The surface covered by this binder was a largely helical stretch of a DNA binding protein, where arginines and acidic side chains lay alongside a patch of aliphatic and aromatic ones. The binder was a 92-residue minibinder that faced it with strands, loops and a helix.

Target sequence: MATDKTQGLPHVAAATAAEIAAAAIAPFVQKRLASLTRSRDACEAELKIVSDVPGFEARVKYLTKRVQDLNSQIFPLVNK

Starting binder: SELISAYEFPVTKIKDGKEIEYYVKIELLKEGNKPVVEVDAENEYGEIDEISEKLIKKGKKIGEEILKLPNPKFTKENVKEIFKIGDEYLSN

All structures and outcomes here were computed from models of the interface, and none was measured. Each round made one or more swaps in the reference, meaning the best binder so far.

## Round 1: Glu8Tyr and Phe83Asp

Glu8, on the binder's first strand, formed a salt bridge with target Arg66 and a backbone hydrogen bond with target Arg59. Phe83, on its second helix, rested against target Phe56 and Arg59. When it came to Glu8Tyr with Phe83Asp, predicted binding got worse. The model could not place this variant reliably, and neither swap could be blamed alone.

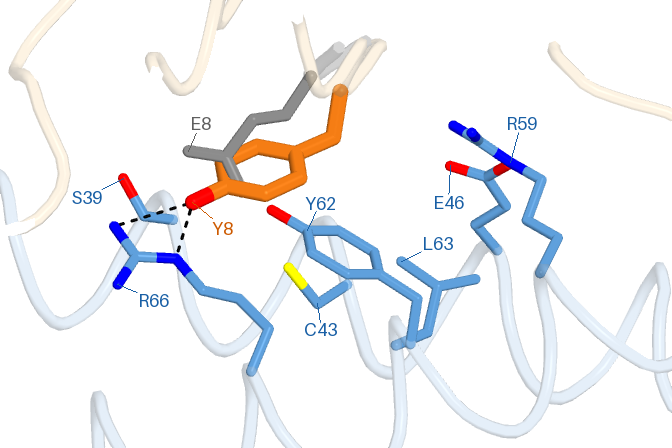
Glu8Tyr, with the old side chain gray, the new one orange and target residues, including Arg59, Tyr62 and Arg66, blue. These views use one predicted model apiece and draw its polar contacts as dashes; the description keeps to bonds found in a majority of the models.

## Round 2: Glu8Tyr

The same tyrosine replaced the acidic partner of target Arg66, this time by itself. Under Glu8Tyr, modelled binding was worse. The pose was again uncertain, but losing the charge pair was a plausible cause.

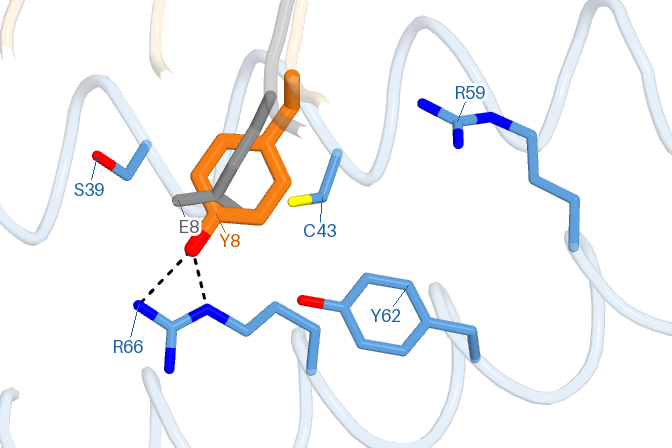
Glu8Tyr beside target Arg59, Tyr62 and Arg66.

## Round 3: Tyr23Glu

Tyr23, on the binder's second strand, lay against target Arg66. Carrying Tyr23Glu, the binder formed a far weaker predicted interaction than the reference. No dependable pose emerged. An acid might seem a natural partner for arginine, but the ring probably offered a flat surface that glutamate could not replace.

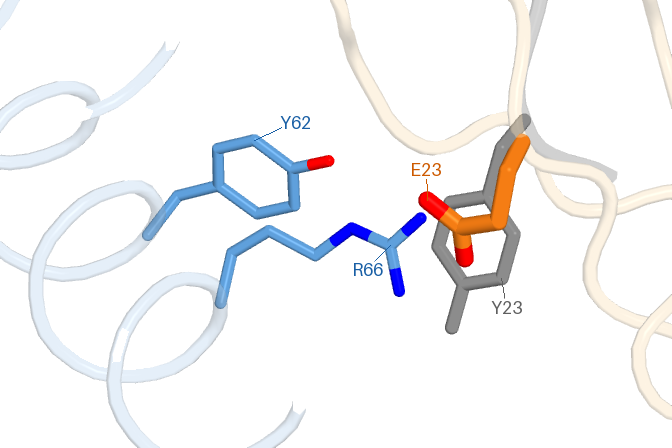
Tyr23Glu laid onto the earlier design's pose, with target Tyr62 and Arg66.

## Round 4: Glu8Val and Glu27Asp

Binder Glu8 paired with target Arg66, and second-strand Glu27 with target Arg38. With Glu8Val and Glu27Asp, computed binding got far worse. The variant's placement was unclear. One swap removed a charge and the other shortened an acid, and this round could not separate their effects.

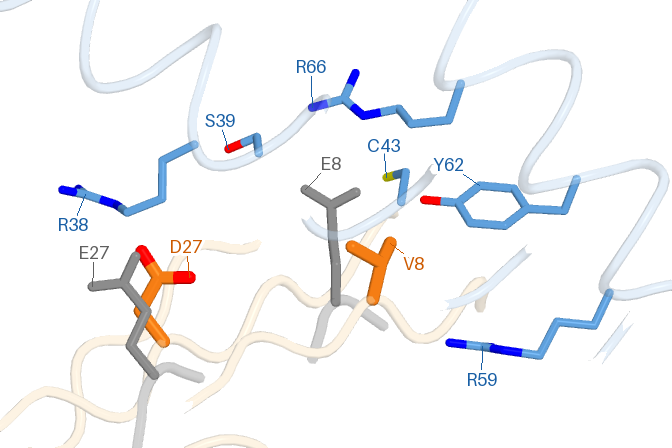
Glu8Val and Glu27Asp with target Arg38, Arg59 and Arg66.

## Round 5: Phe74Leu

Phe74, in a binder loop, touched target Glu46. Under Phe74Leu, predicted binding was better, and the variant became the reference. Leucine kept that contact and added target Ile49, suggesting that a smaller, branched side chain fitted this aliphatic neighbor more closely.

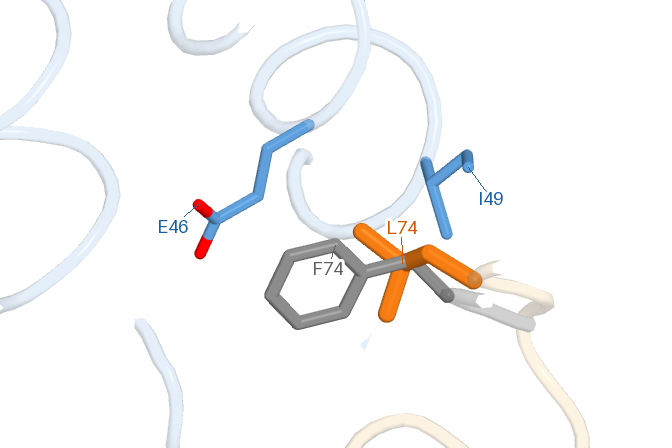
Phe74Leu beside target Glu46 and Ile49.

## Round 6: Val79Met

Val79, on the binder's second helix, nestled against target Val50 and Phe56. Carrying Val79Met, the binder was predicted to bind more weakly than the reference. Methionine kept both partners and reached target Val53, while binder Glu8 gained a hydrogen bond to target Tyr62. These contacts did not explain the loss; perhaps the longer, flexible chain was costly to hold in place.

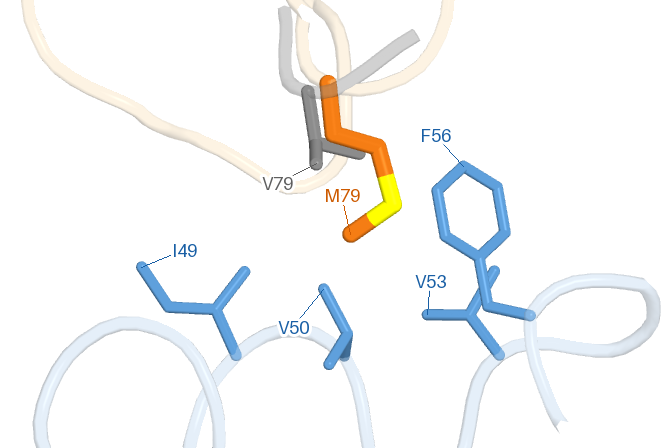
Val79Met among target Val50, Val53 and Phe56.

## Round 7: Tyr23Ser

Serine replaced the binder ring that leaned on target Arg66. When it came to Tyr23Ser, modelled binding got far worse. There was no trustworthy pose to inspect, but serine, like glutamate, presumably lacked the broad face that suited the arginine.

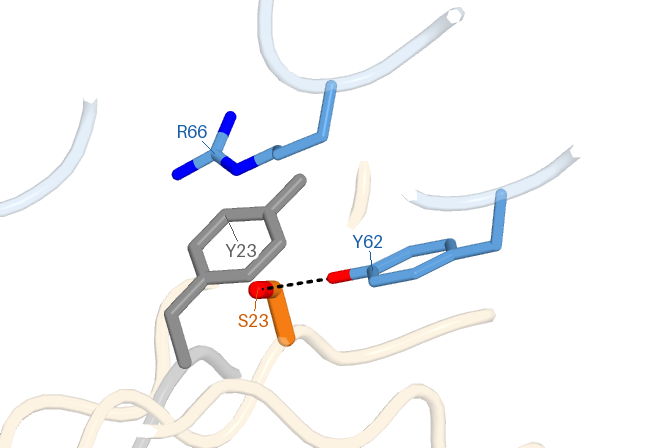
Tyr23Ser beside target Tyr62 and Arg66.

## Round 8: Phe83His

In the reference, binder Phe83 touched target Glu46, Phe56 and Arg59. Under Phe83His, predicted binding was far better, and the swap was carried forward. Histidine stayed against target Phe56 and Arg59 and hydrogen-bonded to Glu46. Elsewhere, binder Glu8 settled against target Cys43, and binder Lys25 against target Ser39. A polar ring likely suited a site that was partly aromatic and partly charged.

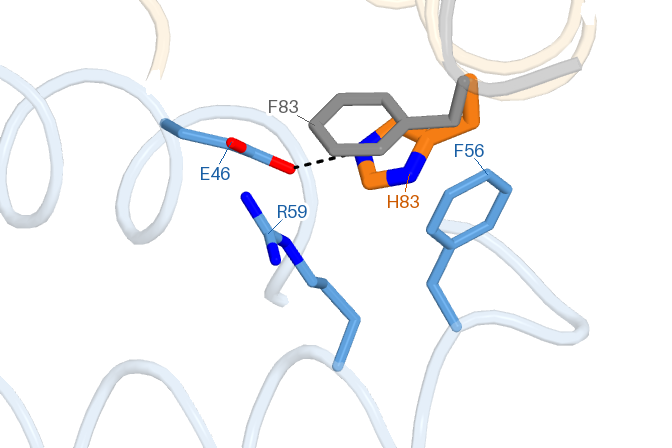
Phe83His among target Glu46, Phe56 and Arg59.

## Round 9: His83Lys

Lysine next replaced the histidine that spanned target Glu46, Phe56 and Arg59. Carrying His83Lys, the binder formed a far weaker computed interaction than the reference. Only the contact with target Phe56 survived. Ring shape seemed to matter more than positive charge, which target Arg59 may even have repelled.

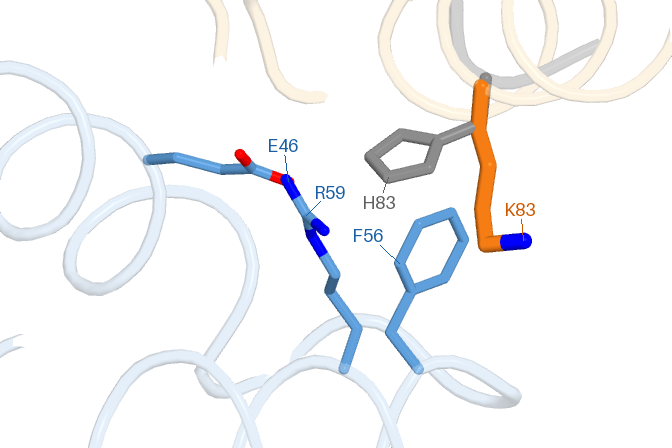
His83Lys among target Glu46, Phe56 and Arg59.

## Round 10: Glu8Asp and Glu21Gln

Binder Glu8 now engaged target Ser39, Cys43, Arg59 and Arg66, while second-strand Glu21 only grazed target Tyr62. With Glu8Asp and Glu21Gln, predicted binding stayed about where it was, and neither swap was kept. Aspartate preserved the salt bridge but hydrogen-bonded to target Tyr62 instead of Ser39. Glutamine remained peripheral, and other contacts came and went. Retaining the negative charge at position 8 probably made the change tolerable.

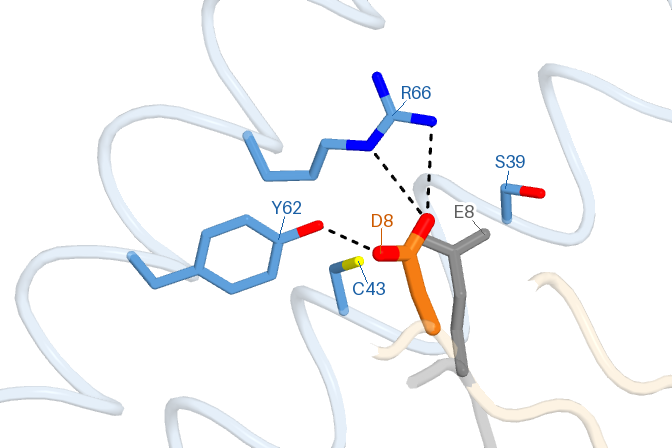
Glu8Asp with target Ser39, Cys43, Tyr62 and Arg66.

## Round 11: Tyr7Ile and Lys25Leu

Tyr7, on the binder's first strand, scarcely reached target Ala42. Lys25, on the second, hydrogen-bonded to target Ser35 and Ser39 but sat near the like charge of Arg38. Under Tyr7Ile and Lys25Leu, modelled binding was better, and both entered the reference.

Ile7 lay against target Glu46, and Leu25 against target Arg38. Binder Ala6 also met target Ala42, binder Lys76 met target Ile49, and binder Asp40 formed a salt bridge with target Arg38. Closer packing and relief of repulsion may have outweighed the lost hydrogen bonds, though neither swap was tested alone.

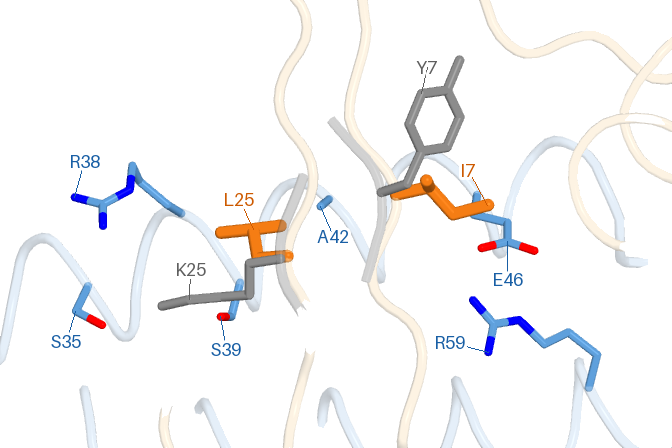
Tyr7Ile and Lys25Leu with target Ser35, Arg38, Ser39, Ala42 and Glu46.

## Round 12: Glu8Asp and Tyr23Glu

Binder Glu8 and Tyr23 both held target Arg66, one by charge and one by packing. Carrying Glu8Asp and Tyr23Glu, the binder had a far weaker predicted interaction than the reference. Both new acids formed salt bridges with target Arg66 and hydrogen bonds with Tyr62, so the contacts gave no clear explanation. Round 3 pointed toward the missing ring, and neighboring acids may also have repelled each other.

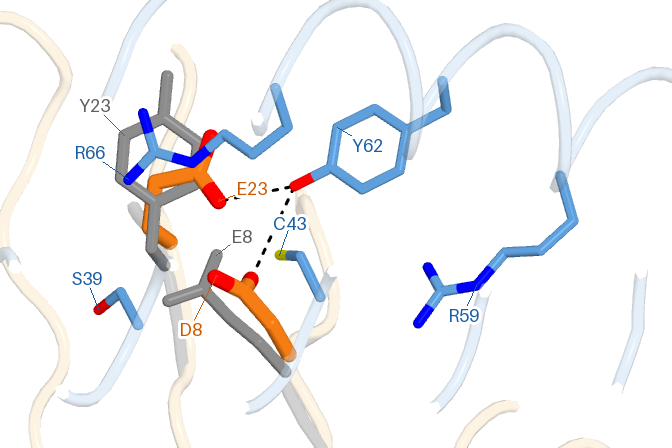
Glu8Asp and Tyr23Glu with target Arg59, Tyr62 and Arg66.

## Round 13: Glu27Asp

Binder Glu27 formed a salt bridge with target Arg38. When it came to Glu27Asp, computed binding stayed about level, and the reference stood. The shorter acid still reached the arginine, although binder Ala6 lost touch with target Ala42. This suggested that Glu8Val had been the costlier swap in round 4, albeit on an earlier reference.

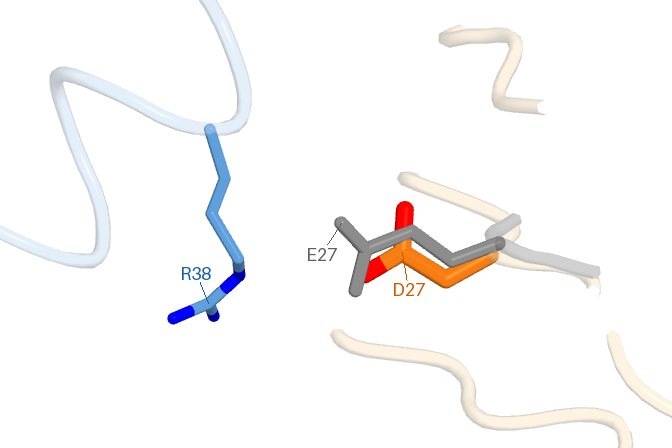
Glu27Asp beside target Arg38.

## Round 14: Glu8Phe

The side chain of binder Glu8 hydrogen-bonded to target Ser39 and paired with target Arg66. Under Glu8Phe, predicted binding was far worse. The ring pressed against target Cys43, Tyr62 and Arg66, and the backbone hydrogen bond remained, but both polar side-chain links vanished. Binder Ala6 and Ile7 also lost their contacts. As with tyrosine, bulk apparently could not stand in for charge.

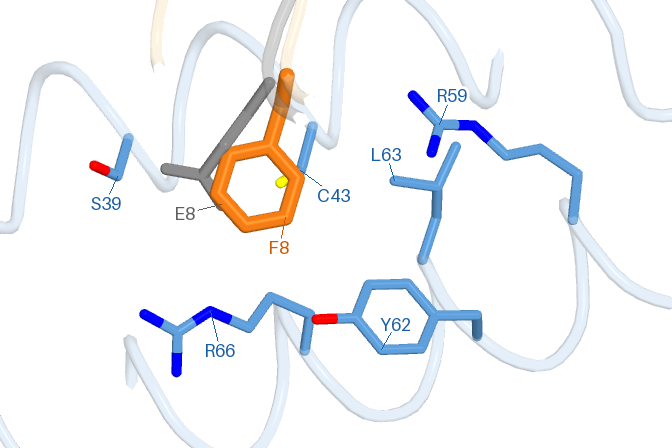
Glu8Phe with target Ser39, Cys43, Arg59, Tyr62 and Arg66.

## Round 15: Glu42Thr

Glu42, in a binder loop, formed a salt bridge with target Arg32 and a hydrogen bond with target Ser35. Carrying Glu42Thr, the binder roughly matched the reference in modelled strength, and the swap was dropped. Threonine made no lasting contact, so the original links probably added little, as often happens where water competes for polar groups.

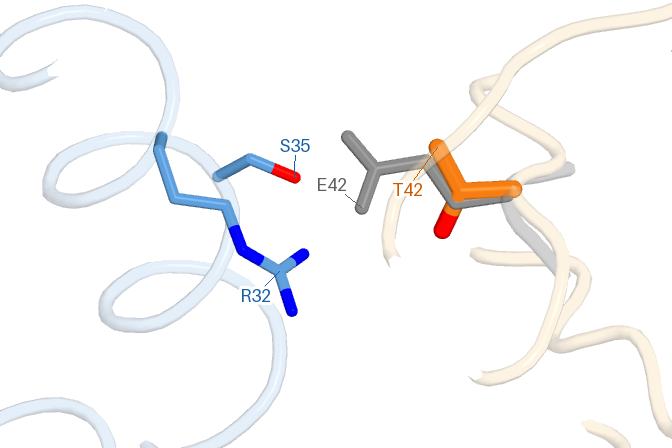
Glu42Thr beside target Arg32 and Ser35.

## Round 16: Ala6Arg

Ala6, on the binder's first strand, touched target Ala42. With Ala6Arg, predicted binding stayed much the same, so alanine remained. Arginine kept that contact, reached target Arg38 and formed a salt bridge with target Asp41. However, binder Ile7 slipped off target Glu46 and binder Glu8 off target Cys43, possibly cancelling the gain.

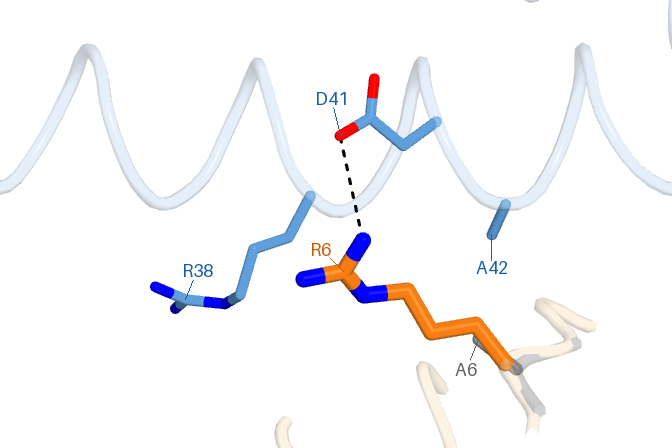
Ala6Arg with target Arg38, Asp41 and Ala42.

## Round 17: Lys80Tyr

Lys80, on the binder's second helix, rested on target Phe56. Under Lys80Tyr, computed binding was essentially unaffected, and the reference was retained. Tyrosine touched target Val53 and Phe56 and hydrogen-bonded to the backbone of target Pro54. The contacts did not reveal why these additions brought no benefit.

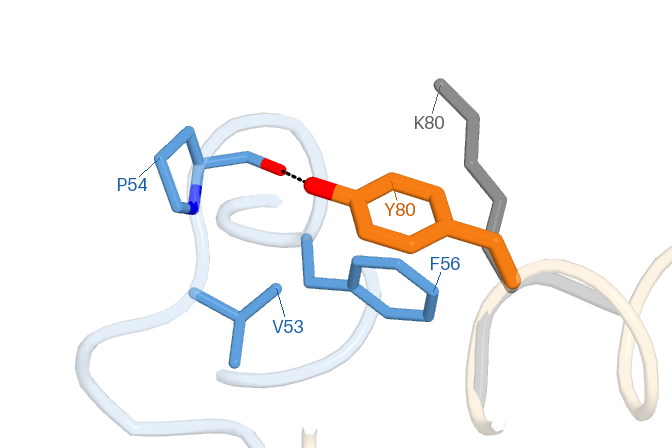
Lys80Tyr with target Val53, Pro54 and Phe56.

## What the target wanted

The best design carried Tyr7Ile, Lys25Leu, Phe74Leu and Phe83His. Its interface was modelled with confidence, and its predicted binding was far better than that of the start.

Final binder: SELISAIEFPVTKIKDGKEIEYYVLIELLKEGNKPVVEVDAENEYGEIDEISEKLIKKGKKIGEEILKLPNPKLTKENVKEIHKIGDEYLSN

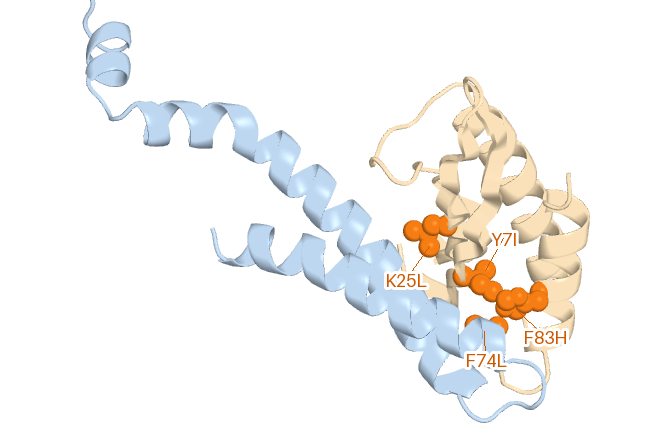
The final complex, with the target pale blue, the binder pale orange and side chains that differ from the start as orange spheres.

On the binder's strands, the predictions favored an acid at position 8 and tyrosine at 23, which together held target Arg66. They also favored the aliphatic pair Ile7 and Leu25, with either acid at 27 facing target Arg38. Around the target's hydrophobic patch they preferred leucine at binder position 74, valine over methionine at 79 and, above all, histidine at 83, a ring able to pack while hydrogen-bonding to target Glu46. Binder positions 6, 42 and 80 tolerated the swaps tried without gaining from them.

The predictions argued against uncharged side chains at binder position 8, against giving up the ring at 23 or 83, and against assuming that extra contacts alone make a better design.